Interviewer: The target is the DUF3263 domain-containing protein from Amnibacterium flavum: MEDMLPPEELSLLTFQDTHPQHRGAKEAAIRTRFGIGSARFYQRVHSLVRRPDVVAEYPQLAFRILRLEESAEHRREERSRMRRVA

The starting nanobody, numbered sequentially along its chain, is: QVQLVESGGGLVQAGGSLRLSCAASGFTSDDDEFYWYRQAPGKEREWVAAILESLGLTRYADSVKGRFTISRDNAKNTVYLQMNSLKPEDTAVYYCNVNLIVGDIPTENYWGQGTQVTVSA

This is the structural model for those sequences.
């Protein structure tokens, strides 16, 4: 049974893995390469790394992306906490 | 060089428990990603669990979720896999794996030699 992740979806994950930082150049590259905006790109990546079949097939790739999401959330929480103390 | 040595495998009856250890020698950090994999005879190696201690992040394969727990003792540089409610289909050689991380970039990947777990009906 060929349940492998389609090439386009794998490309989304590998692009995120090799371009972890969000910058203007990344937004343009996402639109050019995938035909979507950055918000839709991140929504798709978020959903993909939570699929059990994707995690089973690409565990280290999925885990690295999950780490990036957790690290970004931590930084946002720290900035919000510092604003509230001000 | 990092070396990984697994231990704690053995023969156990279905429903039983085992705790595997993965002792890492060489330098590692709290940012390194540790994994457990297993390989049954005639099958491909499959992922079991992952841990990143610095963010408290753990993940499990669906087939072991709720039965297995991965943990890390940073002071001993040792990763554990607590396996409860063992089933015959859990029979395999279990491997520890580390992906060394500097910044957000994986730099090196190491495997242990494995420890056998056999679960009898």
């Amino acid at each position: 049974m060929e349940d492998m992740l389609p090439p386009e979806e794998l490309s989304l994950l590998t692009f995120q893995d090799t371009h972890p930082q969000h910058r203007g150049a990344k937004e343009a590259a996402i639109r050019t390469r995938f035909g979507i905006g950055s918000a839709r790109f991140y929504q798709r990546v978020h959903s993909l790394v939570r699929r059990p079949d994707v995690v089973a097939e690409y565990p280290q790739l999925a885990f690295r992306i999950l780490r990036l999401e957790e690290s970004a959330e931590h930084r946002r929480e720290e900035r919000s906490r510092m604003r509230r103390v001000a | 060089q990092v070396q990984l040595v697994e231990s704690g495998g053995g023969l156990v009856q279905a429903g039983g428990s085992l705790r595997l250890s993965c002792a890492a020698s060489g330098f590692t950090s709290d940012d390194d990603e540790f994994y457990w994999y297993r390989q049954a005879p005639g099958k491909e190696r499959e992922w079991v669990a992952a841990i990143l201690e610095s963010l408290g992040l753990t993940r499990y394969a669906d087939s072991v979720k709720g039965r297995f727990t991965i943990s890390r003792d940073n002071a001993k540089n040792t990763v554990y896999l607590q396996m409860n409610s063992l089933k015959p289909e859990d029979t395999a050689v279990y491997y520890c794996n580390v992906n060394l991380i500097v910044g957000d970039i994986p730099t090196e990947n190491y495997w242990g030699q494995g420890t056998q777990v056999t679960v009898s009906a």

Designer: All structures and outcomes here are computed predictions, with no experimental confirmation.

Interviewer: What does Y35N do to the binder?

Designer: Tyr35, in CDR1, rests against the target's Gln60 and Phe63. With asparagine there, computed binding goes down sharply. No reliable pose emerges, so the new contacts are unknown, but a small amide probably cannot cover the surface that the ring does.

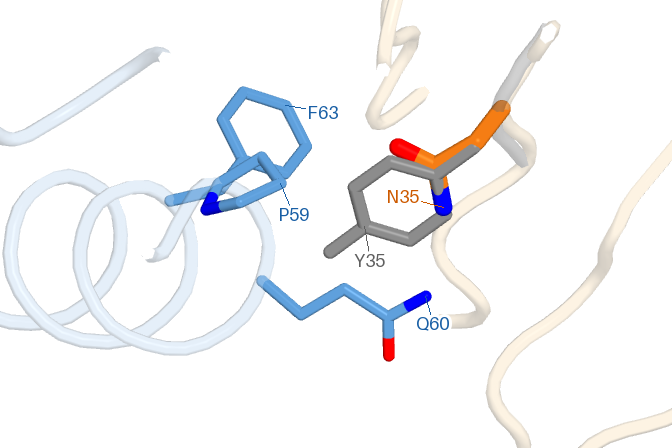
Y35N is overlaid on the earlier pose near target Pro59, Gln60 and Phe63, with the old side chain gray, the new one orange and target residues blue. Only one of the repeated predictions is pictured each time, with dashes for its possible hydrogen bonds; the text counts only contacts that most of the models share.

Interviewer: What about L52S with R59S?

Designer: Both CDR2 residues touch the target's Phe63, with Leu52 also reaching its Arg67 and Arg59 its Leu66. This mutant scores far below the starting design and cannot be placed with confidence. Two serines likely leave too little nonpolar surface, though their separate effects are unknown.

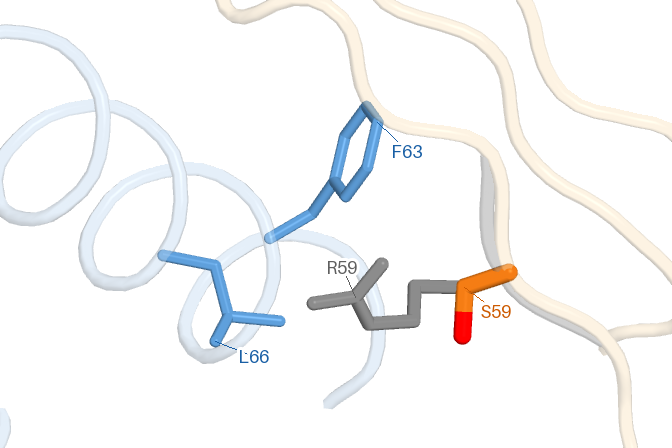
R59S is overlaid on the earlier pose beside target Phe63 and Leu66.

Interviewer: And R59Q alone?

Designer: That replaces the same arginine over target Phe63 and Leu66. It is predicted to be beneficial, making this the best design so far. Gln59 keeps both contacts, and binder Asn99 gains a hydrogen bond to target Gln60. Glutamine may preserve the packing while removing a positive charge near an arginine-bearing helix.

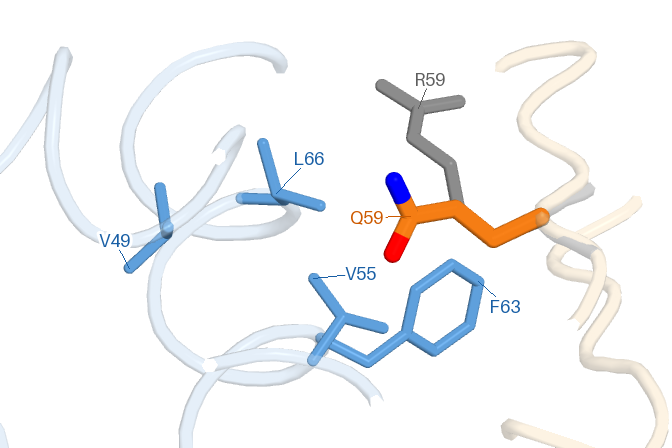
R59Q is shown with target Val49, Val55, Phe63 and Leu66.

Interviewer: Keeping Gln59, what happens with D31L and D104N?

Designer: Asp31 in CDR1 only grazes target Arg67, whereas Asp104 in CDR3 forms a salt bridge with it and lies against target Leu68. The pair is predicted to destabilize the complex greatly, and no dependable pose remains. Removing two negative charges near that arginine is a plausible cause.

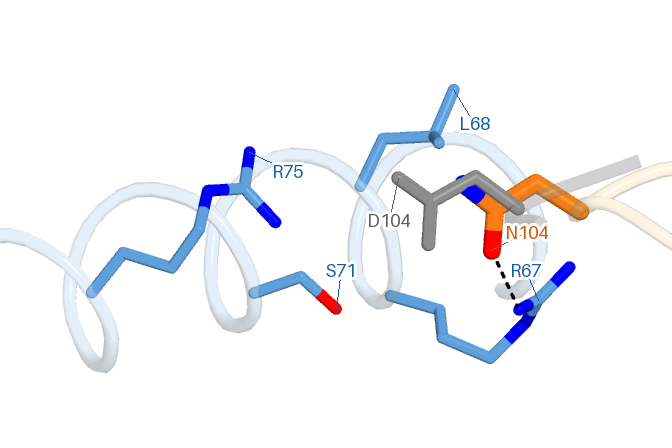
D104N is shown with target Arg67, Leu68, Ser71 and Arg75.

Interviewer: How does E33V fare?

Designer: Glu33 in CDR1 lies against target Phe63 and Arg67, making a salt bridge with the latter. Computed binding goes down. Val33 retains only the Phe63 contact, and among other shifts, binder Asn99 loses its hydrogen bond to target Gln60. Valine seems too short to repay the lost salt bridge with packing.

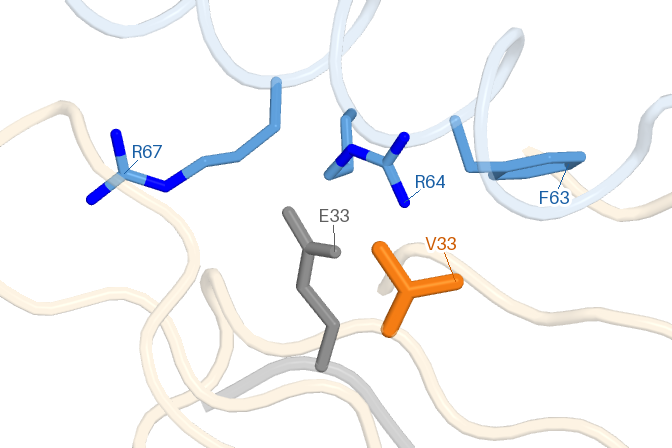
E33V is shown with target Phe63, Arg64 and Arg67.

Interviewer: And E33L together with I105L?

Designer: The same glutamate is replaced, along with CDR3's Ile105, which just brushes target Pro20. This mutant scores far above the best design so far, and both substitutions are kept. Leu33 meets target Phe63 and Arg64, while Leu105 and binder Asp104 settle against Pro20. Binder Asn99 switches its hydrogen bond from target Gln60 to Arg64. Better nonpolar fit at either site could explain the gain.

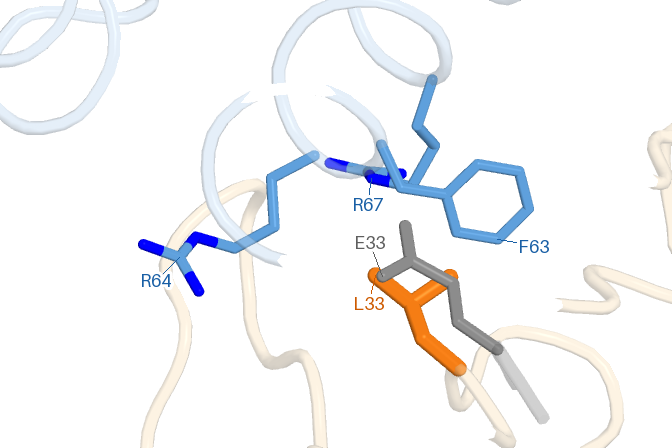
E33L is shown with target Phe63, Arg64 and Arg67.

Interviewer: What do L33E and Q59R do from there?

Designer: They restore the starting residues where Leu33 touches target Phe63 and Arg64, and Gln59 touches Phe63 and Leu66. The combination is predicted to be strongly deleterious. Those contacts all persist, and Glu33 even regains its salt bridge to target Arg67, so contacts alone don't explain it. Partly burying two charges may cost more than the bridge returns.

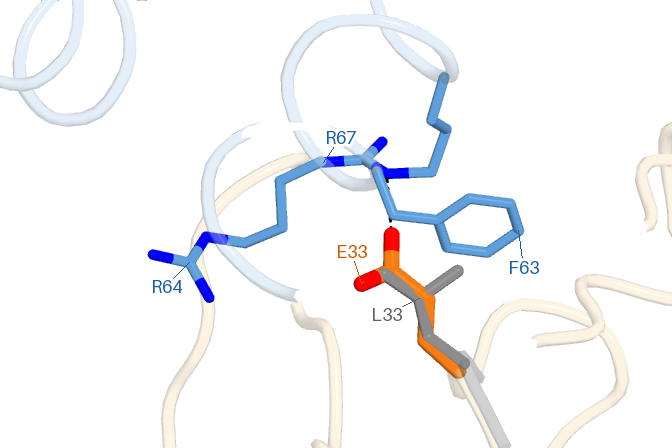
L33E is shown with target Phe63, Arg64 and Arg67.

Interviewer: What is the effect of P106V?

Designer: Pro106 in CDR3 leans on target Arg64. Computed binding goes down steeply. Val106 finds no stable partner, and the binder also loses Asn99's hydrogen bond to Arg64 and Asp104's contact with target Pro20. Proline's rigid backbone may hold the loop in shape for its neighbours.

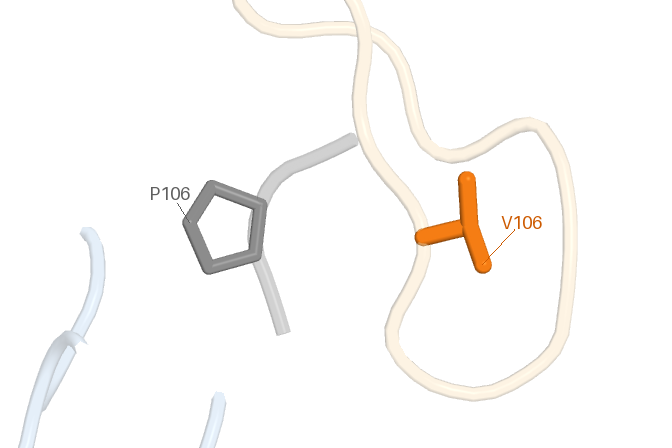
P106V is shown with the old binder overlaid on the new pose and no target residue near enough to draw.

Interviewer: How about Q59F with N109Y?

Designer: Gln59 sits against target Phe63 and Leu66, and CDR3's Asn109 hydrogen-bonds to target Gln60. The mutant scores far below the best design so far. Phe59 keeps both partners, but Tyr109 has no lasting contact, and binder Leu52 and Leu57 come away from Phe63. Either the missing hydrogen bond or crowding in CDR2 could be responsible.

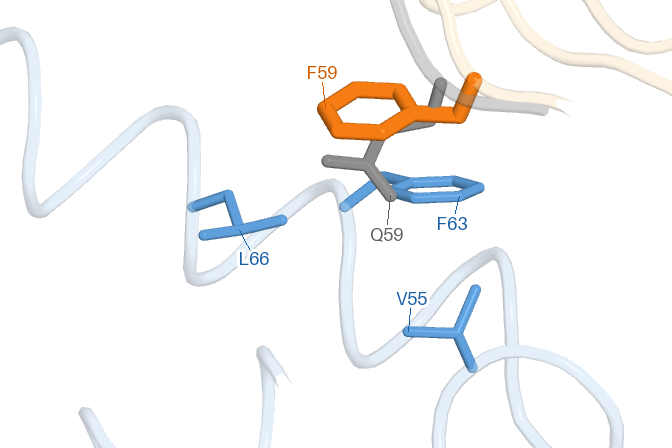
Q59F is shown with target Val55, Phe63 and Leu66.

Interviewer: And Y35W with A50V?

Designer: Tyr35 covers target Gln60 and Phe63, and Ala50 in CDR2 also touches Phe63. Together the substitutions are predicted to destabilize the complex severely, leaving no trustworthy pose. Enlarging two side chains beside the same target ring may overfill the space.

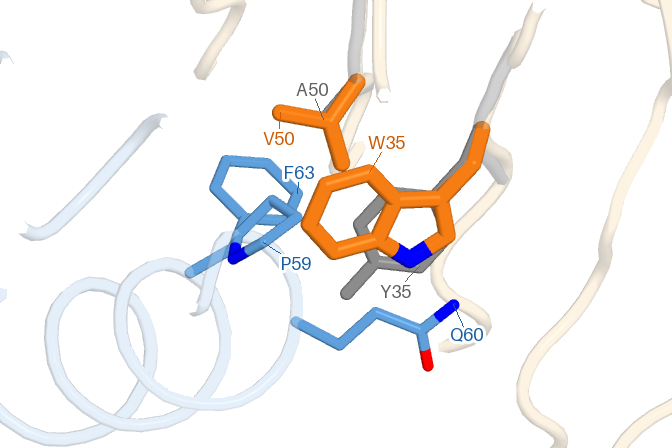
Y35W and A50V are overlaid on the earlier pose near target Pro59, Gln60 and Phe63.

Interviewer: What happens with N97R?

Designer: Asn97 in CDR3 hydrogen-bonds to target Gln60. Arginine is predicted to be highly deleterious, and the binder's placement becomes uncertain. A long, charged side chain probably fits poorly where the binder's Tyr35, Tyr37 and Asn109 already surround that glutamine.

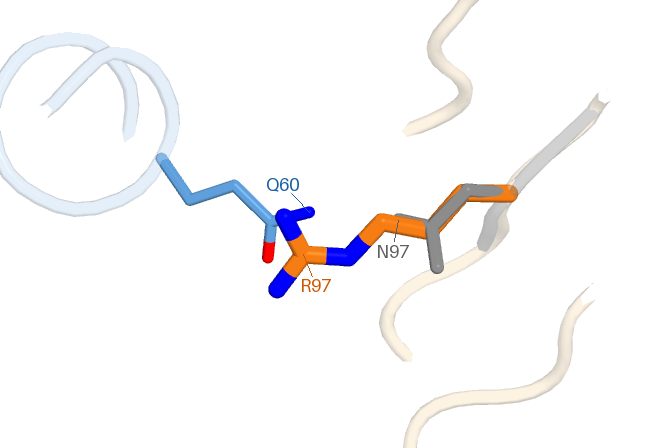
N97R is overlaid on the earlier pose beside target Gln60.

Interviewer: What about L52V with L55V?

Designer: In CDR2, Leu52 touches target Phe63 and Arg67, and Leu55 touches target Glu70. Computed binding goes up, so both are carried forward. Val52 keeps its partners, while the binder's Val55 lies along target Arg67, Glu70, Ser71 and His74. Binder Asp31 gains a salt bridge to Arg67, although binder Leu57 leaves Glu70. The shorter side chains may together let the loop sit closer to the helix.

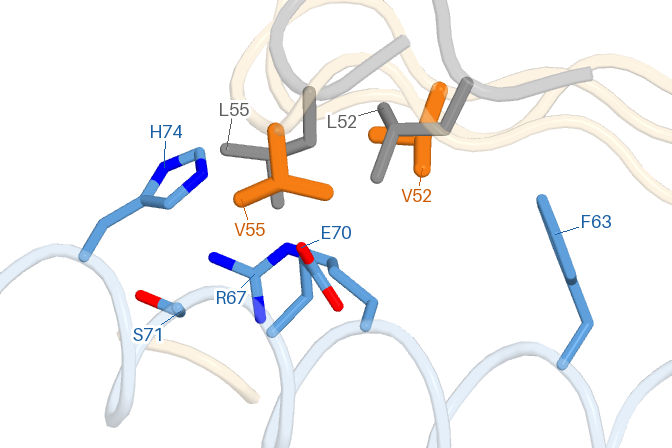
L55V and L52V are shown with target Phe63, Arg67, Glu70, Ser71 and His74.

Interviewer: How does V52W compare with that design?

Designer: Val52 lies against target Phe63 and Arg67, and the tryptophan mutant scores far below it. Trp52 touches both, but the binder loses Asp31's salt bridge, Val55's contact with target Ser71 and a hydrogen bond from Asp104 to target Gln21. The bulky ring likely pushes the surrounding loops out of position.

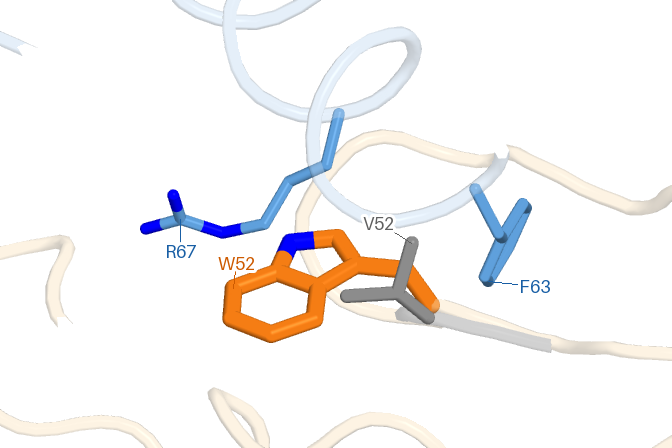
V52W is shown with target Phe63 and Arg67.

Interviewer: And L33H with P106S?

Designer: Both original residues contact target Arg64, and Leu33 also meets target Phe63. Computed binding goes down heavily, with no convincing pose. A more polar residue at 33 and a looser CDR3 could each contribute, but this pair cannot separate them.

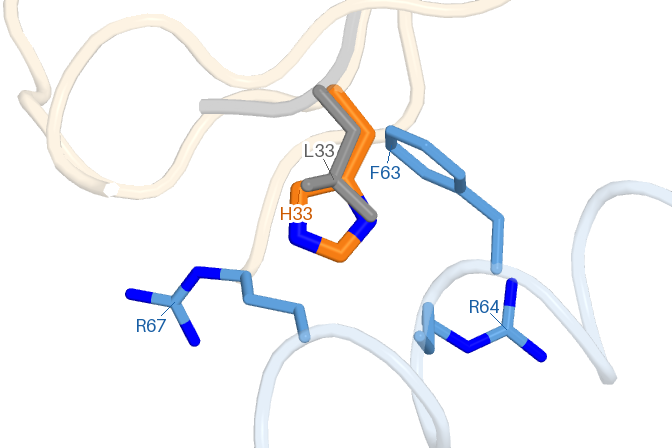
L33H is shown with target Phe63, Arg64 and Arg67.

Interviewer: What does N99Y do?

Designer: Asn99 in CDR3 hydrogen-bonds to target Arg64. Tyrosine is predicted to destabilize the complex greatly. The pose is too uncertain to give contacts, but a large ring probably cannot reproduce the short amide's bond in the same space.

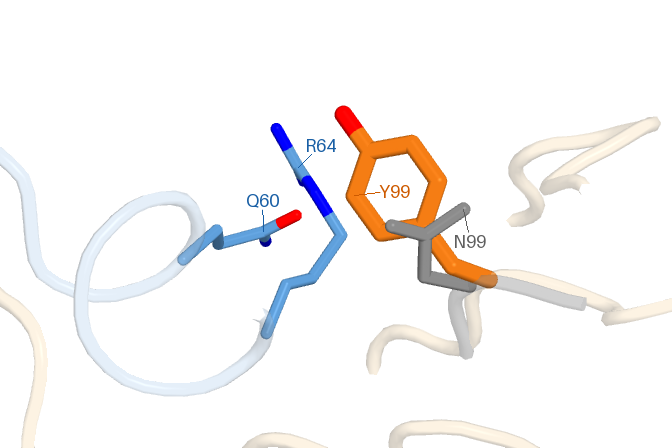
N99Y is overlaid on the earlier pose near target Gln60 and Arg64.

Interviewer: How about L57Y with D104Q?

Designer: Leu57 in CDR2 touches target Phe63 and Leu66. Asp104 contacts the target's Pro20 and Leu68, hydrogen-bonds to its Gln21 and forms a salt bridge with its Arg67. The mutant scores far below the best design so far. Tyr57 adds target Glu70, and Gln104 keeps Gln21 and Leu68 but leaves Pro20 and trades the salt bridge for a backbone hydrogen bond. Binder Asp31's bridge also disappears. Lost charge pairing is a likely cause, though the tyrosine may contribute.

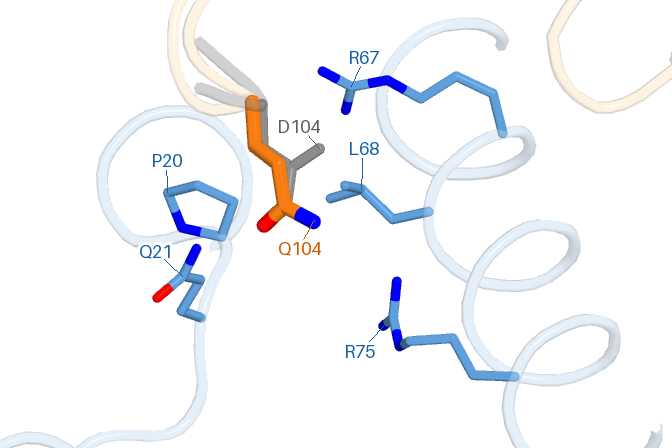
D104Q is shown with target Pro20, Gln21, Arg67, Leu68 and Arg75.

Interviewer: Which design comes out best overall?

Designer: The one carrying E33L, L52V, L55V, R59Q and I105L. Its predicted binding is far above the starting design's, and its interface is modelled with confidence: QVQLVESGGGLVQAGGSLRLSCAASGFTSDDDLFYWYRQAPGKEREWVAAIVESVGLTQYADSVKGRFTISRDNAKNTVYLQMNSLKPEDTAVYYCNVNLIVGDLPTENYWGQGTQVTVSA

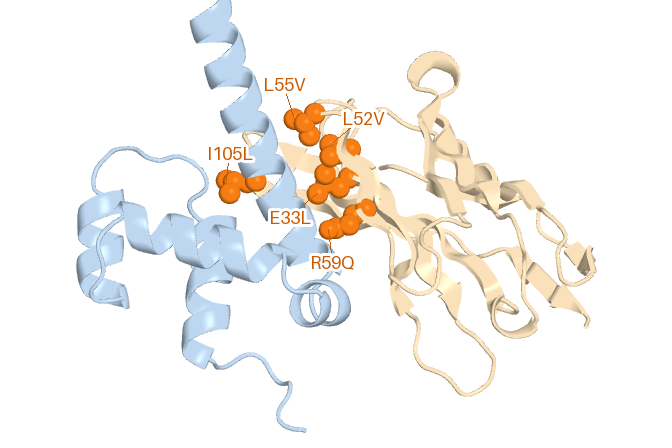
The whole final complex is shown with the target pale blue, the binder pale orange and side chains that differ from the start as orange spheres.

Interviewer: So what does this target want from a binder?

Designer: The predictions favor a snug, uncharged surround for target Phe63, supplied by the binder's Leu33, Tyr35, Ala50, Val52, Leu57 and Gln59. Binder Val55 extends the packing along that helix, Leu105 covers target Thr18 and Pro20, and framework Trp47 rests on target Val55 and Pro59. Several of these choices are supported only in pairs, and Trp47 is never varied.

They also favor precisely placed polar groups: binder Tyr37, Asn97 and Asn109 bonding to target Gln60, binder Asn99 bonding to target Arg64, and the binder's acidic Asp31 and Asp104 pairing with target Arg67. Binder Pro106 appears to support this arrangement.

On the binder, the predictions argue against bulky residues at 52, 97 and 99, enlarging 35 and 50 together, small polar replacements in the patch facing Phe63, and removing the proline or both aspartates. Keeping a residue's own contacts is not enough if the substitution disturbs those of its neighbours.